# Editing a nanobody against Drosophila Diedel

The target was the Drosophila protein Diedel: MLFLSPLPQWLLLWLGLGTLLQQLRPTDGVCCPSRAIAFQLIDREDDCRLYDAKQSQNGICTMSICDDGTAVRGTYCGKGPCNIFGCNCENGCRKGNPLQIFQDYFGDYHIRQLHFV

The starting nanobody, numbered sequentially like the target, was: QVQLVESGGALVQPGGSLRLSCAASGFDISIFGVRWYRQAPGKEREWVAGMSGSGSYASYEDSVKGRFTISRDDARNTVYLQMNSLKPEDTAVYYCNVLTARNYWGQGTQVTVSS

This is the structural model for those sequences.
Amino acid sequence: MLFLSPLPQWLLLWLGLGTLLQQLRPTDGVCCPSRAIAFQLIDREDDCRLYDAKQSQNGICTMSICDDGTAVRGTYCGKGPCNIFGCNCENGCRKGNPLQIFQDYFGDYHIRQLHFV
Amino acid sequence: QVQLVESGGALVQPGGSLRLSCAASGFDISIFGVRWYRQAPGKEREWVAGMSGSGSYASYEDSVKGRFTISRDDARNTVYLQMNSLKPEDTAVYYCNVLTARNYWGQGTQVTVSS
Repeated sequence: MLFLSPLPQWLLLWLGLGTLLQQLRPTDGVCCPSRAIAFQLIDREDDCRLYDAKQSQNGICTMSICDDGTAVRGTYCGKGPCNIFGCNCENGCRKGNPLQIFQDYFGDYHIRQLHFV
Repeated sequence: QVQLVESGGALVQPGGSLRLSCAASGFDISIFGVRWYRQAPGKEREWVAGMSGSGSYASYEDSVKGRFTISRDDARNTVYLQMNSLKPEDTAVYYCNVLTARNYWGQGTQVTVSS
């Protein structure tokens, strides 16, 4: 008949623990970081702060945005709260093509030289 | 289909108050900076106040500081200009502007301050 005995229970616990720990690795979570951008204003009388951006010493606007082209609220770009690493956010990440969406919002009328930094 | 509609302009006595509204339709203003301008008869349009998309930054032309307050209600898709201690020199057509790729403007609302 069959096996000499079932596998030792501590081996089964070890195998289950190993698979469980792999399921808990942070690299398996979905993270929602912000992205840093820079751009220039076309109109000299415009103001980076009206775009929720900071002005550098050379007149370049900088800010952090989410992938939906909008300014980050707080630290991370979840639709809802994230863990302390910015991962596993409630309802997922704010999504899109951030440079294209930001350019579509403000266009060549207001901004130029939009890029990631 | 996109519209900006200013309202709230009226004839008021010096020292009076008005609240202007700028209601947007056809697009969501919640991410865009907004500005108020005014144009008095025979003068060029001048900037009055601005507010960032987040609402965390507001700025004012020197002659209105402390008297005017810009605000926004993104749930109603509306921008406001509270005007207190009005003076005859505040007489103008007031326009709102939203900082988008299309640079949308409203039609204006008349404010007249006269005794």

All structures and binding changes here came from computer predictions, with nothing measured in the lab.

## Trial 1: G50D

The binder's G50, in CDR2, only grazed target L50. When G50D was modeled, the complex was stabilized, and the variant became the parent sequence. The aspartate rested against L50, while binder R35 lost its contact with that leucine. Aspartate is an unusual partner for leucine, so the gain may have come from filling space rather than from charge.

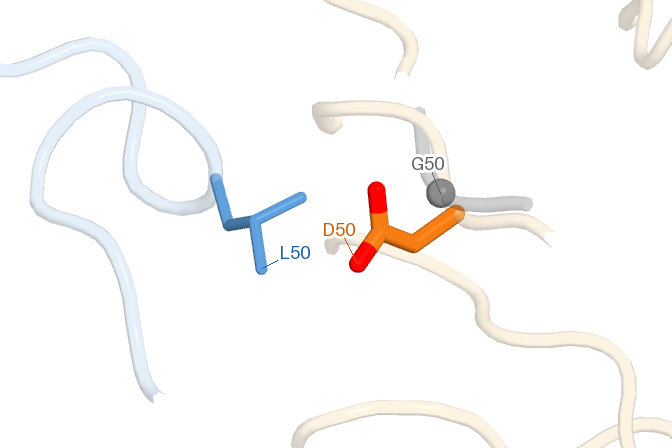
G50D beside target L50, with the old side chain gray, the new one orange and target residues blue. Only one of the repeated predictions is pictured each time, with dashes for its possible hydrogen bonds; the description keeps to bonds found in a majority of the models.

## Trial 2: G33N

Binder G33, in CDR1, also just brushed target L50. With G33N, binding was expected to decrease relative to the parent sequence, so the edit was dropped. The asparagine touched L50 and hydrogen-bonded to its backbone, but binder Y57, L99 and A101 lost contacts with target D47, L50 and F106, respectively. The added bulk probably unsettled the surrounding fit.

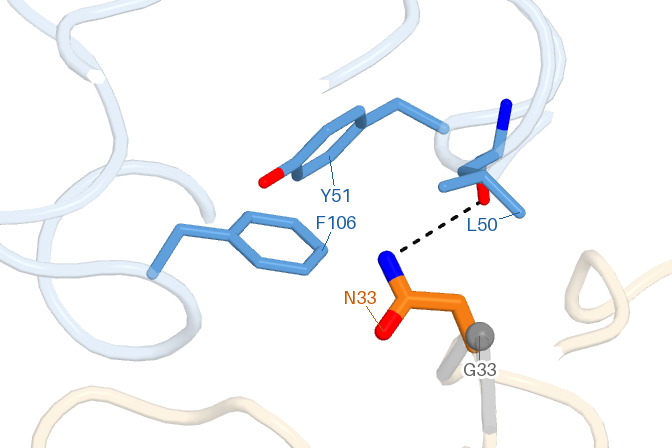
G33N with target L50, Y51 and F106.

## Trial 3: G53A+L99I

Binder G53 in CDR2 lightly touched target L50 and D52, and L99 in CDR3 leaned on L50. In the G53A+L99I variant, the predicted interaction was strengthened, and both edits were carried forward.

A53 formed a backbone-to-backbone hydrogen bond with target L50, and I99 reached Y51 and H110 as well as L50, although binder Y57 lost its bond to target D47. Alanine may have steadied the loop and branched isoleucine may have fitted better, but their contributions could not be separated.

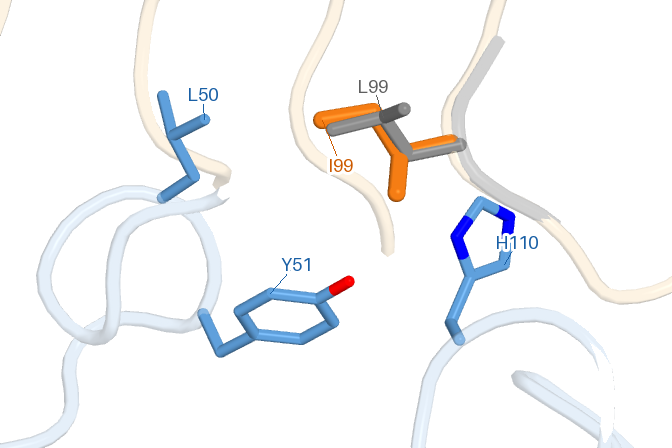
L99I with target L50, Y51 and H110.

## Trial 4: I31D+I99L

Binder I31 in CDR1 lay against target T70 and Y105, while I99 touched L50, Y51 and H110. For I31D+I99L, predicted recognition was far poorer than in the parent sequence, and the pair was discarded.

D31 kept T70 and formed a salt bridge with target R73 but left Y105, and L99 let go of L50. Backbone bonds from binder A53 to target L50 and from binder T100 to target Y105 also vanished. The new charge pair apparently could not offset these losses.

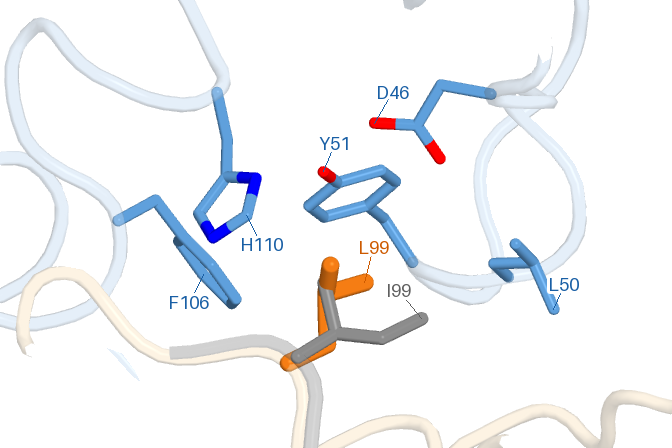
I99L with target D46, L50, Y51, F106 and H110.

## Trial 5: S54Y+Y57R

In CDR2, binder S54 hydrogen-bonded to target D52, while Y57 bonded to R49 and covered both R49 and L50. The S54Y+Y57R interface was predicted to bind far worse, so neither edit was kept.

Y54 turned to target A71 and R73, and R57 sat close to the likewise positive R49. Binder S56 picked up a bond to target D52, but S52 lost its own, and T100 lost its bond to Y105. Charge repulsion and the disrupted serine network were both plausible causes.

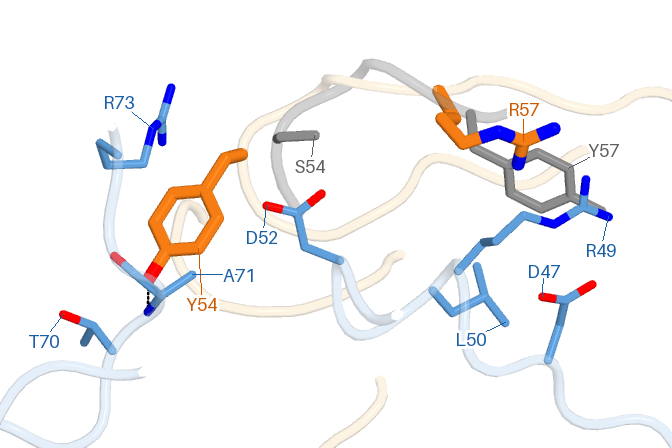
S54Y+Y57R with target residues including R49, L50, D52, A71 and R73.

## Trial 6: F32I+R35F

In CDR1, binder F32 nestled against target Y105 and F106, and R35 by now formed a salt bridge with D46. When F32I+R35F was modeled, the complex was strongly destabilized, and the parent sequence stayed.

I32 reached only Y105, and F35 found no lasting partner. The binder's A53 bond to L50 and A101 contact with F106 also went. Losing either the aromatic packing or the charge pair could have been costly.

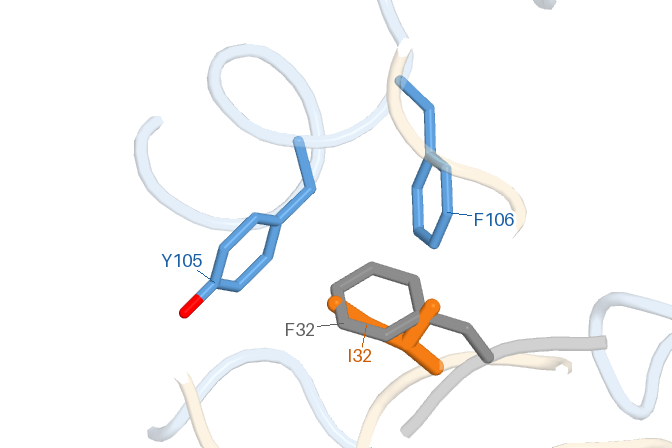
F32I with target Y105 and F106.

## Trial 7: F32A

This edit alone removed the binder ring that lay against target Y105 and F106. Binding of F32A was expected to fall far below that of the parent sequence, and it was rejected. Alanine made no steady contact, and the backbone bonds of binder A53 and T100 were lost too. The phenylalanine therefore appeared to be an anchor that also supported the neighboring loops.

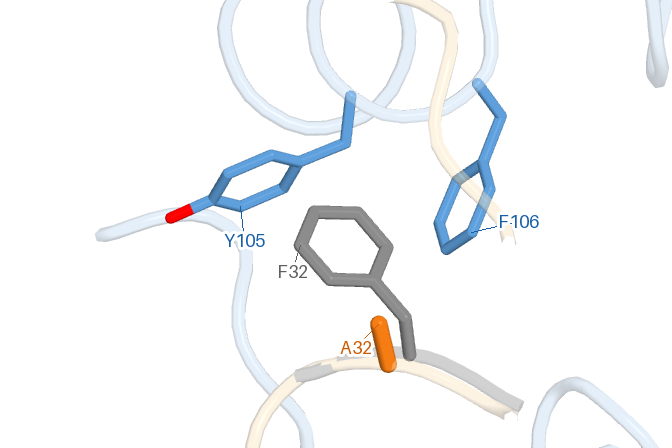
F32A with target Y105 and F106.

## Trial 8: D50G

Binder D50 rested on target L50, and this edit restored the original glycine. In the D50G variant, the modeled interaction was weakened, so aspartate stayed. Glycine hardly reached L50, and although binder Y57 regained its bond to target D47, A53 and T100 lost their backbone bonds. This agreed with trial 1, suggesting that a side chain here helped seat the binder.

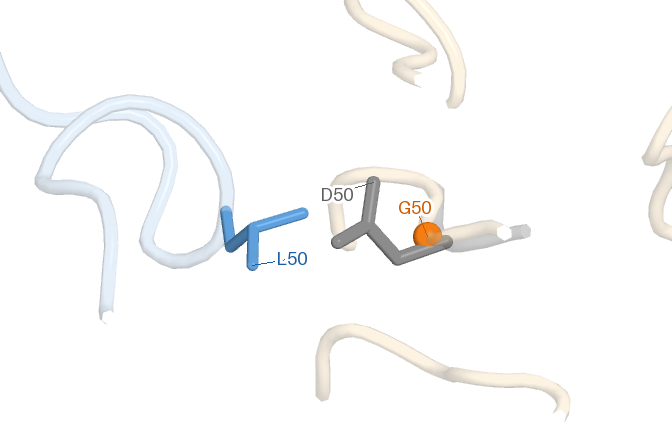
D50G beside target L50.

## Trial 9: S56N+Y57L

Binder S56 in CDR2 skimmed target D52, and Y57 engaged R49 and L50. For S56N+Y57L, predicted recognition was poorer than in the parent sequence, and both edits were dropped. N56 made no stable contact, while L57 touched only R49, without a hydrogen bond. Leucine lacks tyrosine's hydroxyl and broad ring, a likely cost, though S56N may have contributed.

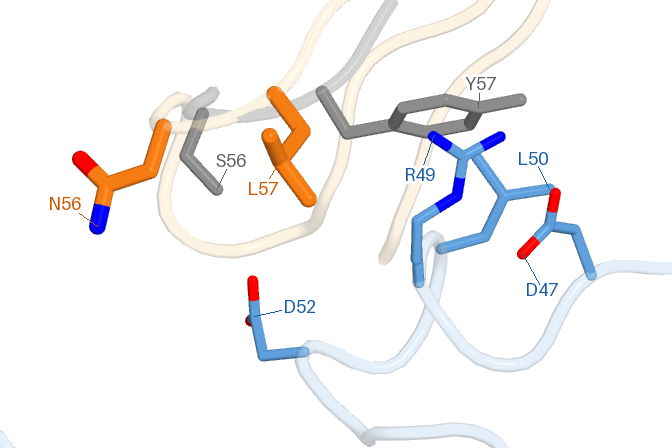
S56N+Y57L with target D47, R49, L50 and D52.

## Trial 10: R35Y+A101F

Binder R35 paired with target D46, while A101 in CDR3 touched F106 and shared a backbone hydrogen bond with Y105. The R35Y+A101F interface was computed to bind much worse and was not retained.

Neither new ring held a target contact. Binder A53 also lost its bond to L50, and I99 left H110. Phenylalanine may have been too large for alanine's niche, but the broken salt bridge was another candidate.

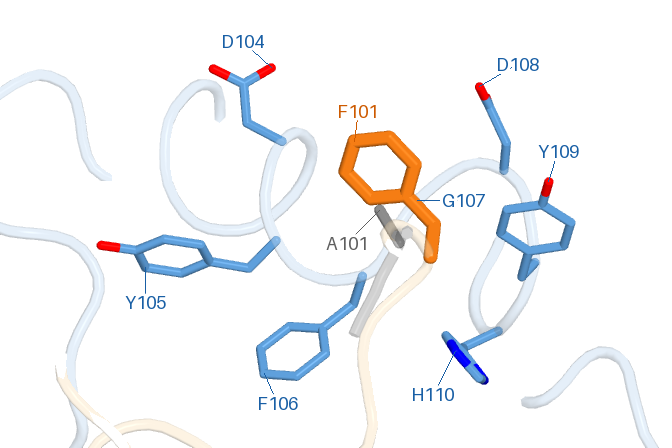
A101F with target residues D104 through H110.

## Trial 11: T100K+R102D

In CDR3, binder T100 hydrogen-bonded to the backbone of target Y105 and, through its own backbone, to H110. Binder R102 had no steady partner. When T100K+R102D was modeled, the complex was stabilized, making this the new parent sequence.

K100 kept only the H110 bond, and D102 stayed unengaged, so the contacts did not explain the gain. A change in loop shape or overall electrostatics was possible.

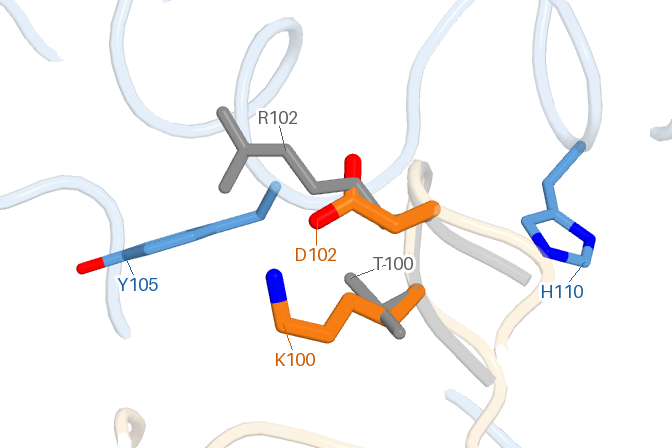
T100K+R102D with target Y105 and H110.

## Trial 12: F32V+A53I

Binder F32 lay against target Y105 and F106, and A53 bonded to the L50 backbone. With F32V+A53I, binding was expected to drop sharply relative to the parent sequence, so the pair was set aside.

I53 kept the bond and added contact with target Y51, and binder K100 settled against Y105, but V32 missed F106. That loss echoed the other small replacements for F32, although A53I was never tested alone.

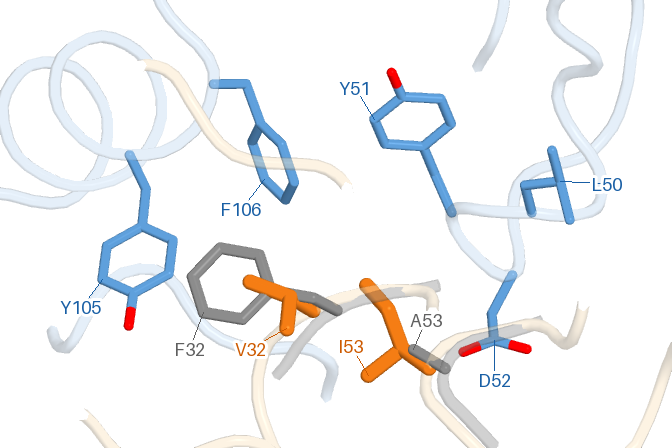
F32V+A53I with target L50, Y51, D52, Y105 and F106.

## Trial 13: F32Y+R35F

These edits replaced the binder's ring against target Y105 and F106 and its salt-bridge partner for D46. In the F32Y+R35F variant, the predicted interaction was greatly weakened, and the parent sequence stood.

Y32 kept both aromatic contacts, while F35 touched target L50 instead of D46. That pointed toward the lost salt bridge, though a penalty from tyrosine's hydroxyl could not be excluded.

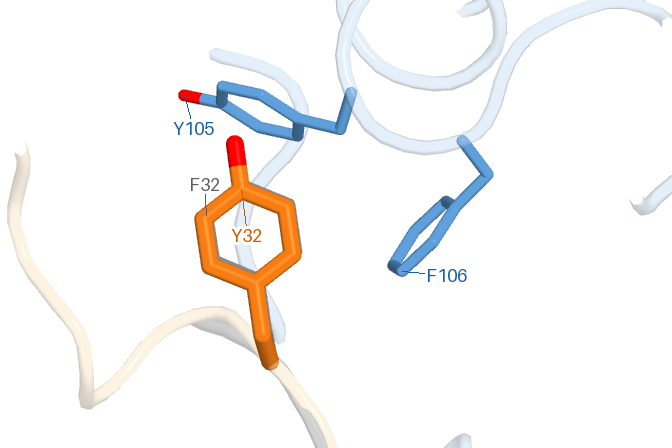
F32Y with target Y105 and F106.

## Trial 14: I99L+K100S

Binder I99 spanned target L50, Y51 and H110, and the K100 backbone bonded to H110. For I99L+K100S, computed recognition was poorer than in the parent sequence, so neither edit survived. S100 preserved the backbone bond, but L99 touched only L50. As in trial 4, leucine covered less of the patch than isoleucine, a possible cause alongside the removal of lysine.

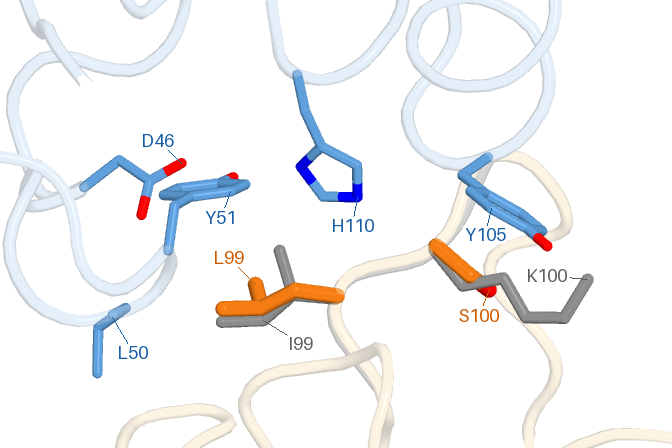
I99L+K100S with target D46, L50, Y51, Y105 and H110.

## Trial 15: G33S+S56E

Binder G33 and S56 made only glancing contact with target L50 and D52, respectively. The G33S+S56E interface was predicted to bind worse, and the edits were dropped.

S33 pressed on L50, but binder A53 and I99 both lost their hold on that leucine, and E56 found no partner. As with G33N, a side chain at 33 may have crowded its neighbors. Glutamate near the acidic D52 may also have hurt.

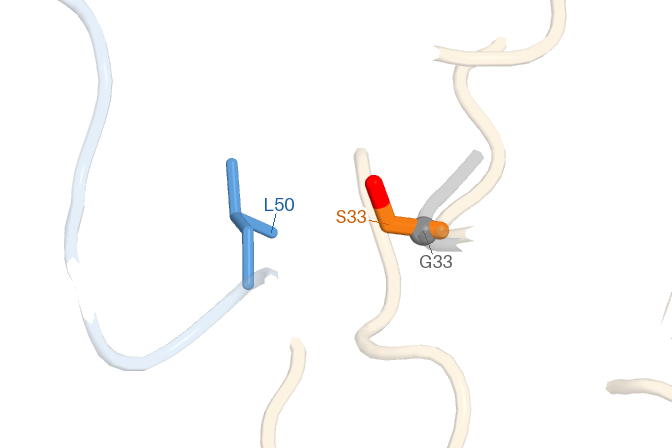
G33S beside target L50.

## Trial 16: A101S

Binder A101 touched target F106 and bonded to the Y105 backbone. When A101S was modeled, the complex was essentially unaffected, so the parent sequence was kept. Serine preserved both contacts and added a hydrogen bond to the backbone of target D104. That bond perhaps only repaid the cost of taking a hydroxyl out of water.

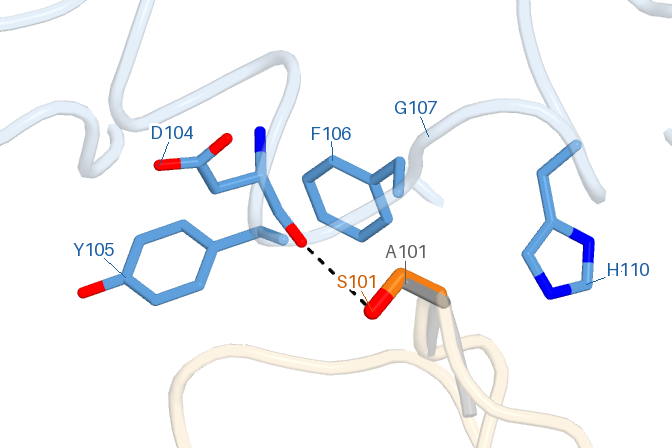
A101S with target D104, Y105, F106, G107 and H110.

## The resulting design and what Diedel wants

The best design carried G50D+G53A+L99I+T100K+R102D. It was predicted to bind far better than the start, with a confidently modeled interface.

Its sequence was: QVQLVESGGALVQPGGSLRLSCAASGFDISIFGVRWYRQAPGKEREWVADMSASGSYASYEDSVKGRFTISRDDARNTVYLQMNSLKPEDTAVYYCNVIKADNYWGQGTQVTVSS

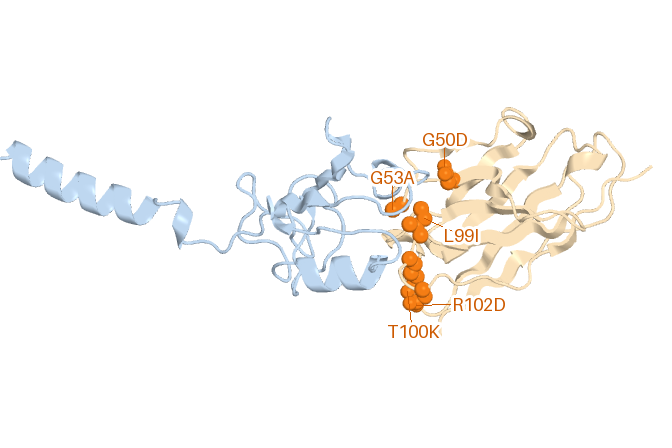
The final complex, with the target pale blue, the binder pale orange and side chains changed from the start as orange spheres.

The predictions favored covering two hydrophobic patches on the target. At Y105 and F106, the binder needed phenylalanine at 32, the clearest single anchor, flanked by I31 and a small alanine or serine at 101. Around target L50, the preferred set was aspartate at 50, alanine at 53 and isoleucine at 99, which also reached Y51 and H110. Glycine fared best at 33.

At the polar edges, the favored design paired binder R35 with target D46, S52 and S54 with D52, Y57 with R49, and N103 with Y109. Binder K100 and D102 helped as a pair, for unclear reasons.

The predictions argued against shrinking F32 or crowding position 33. Based on combined edits, they also disfavored aromatics at 35, 54 or 101, aspartate at 31, leucine at 99, and arginine or leucine at 57. A new hydrogen bond or salt bridge did not pay when it came at the expense of established contacts around target L50, Y105 and F106.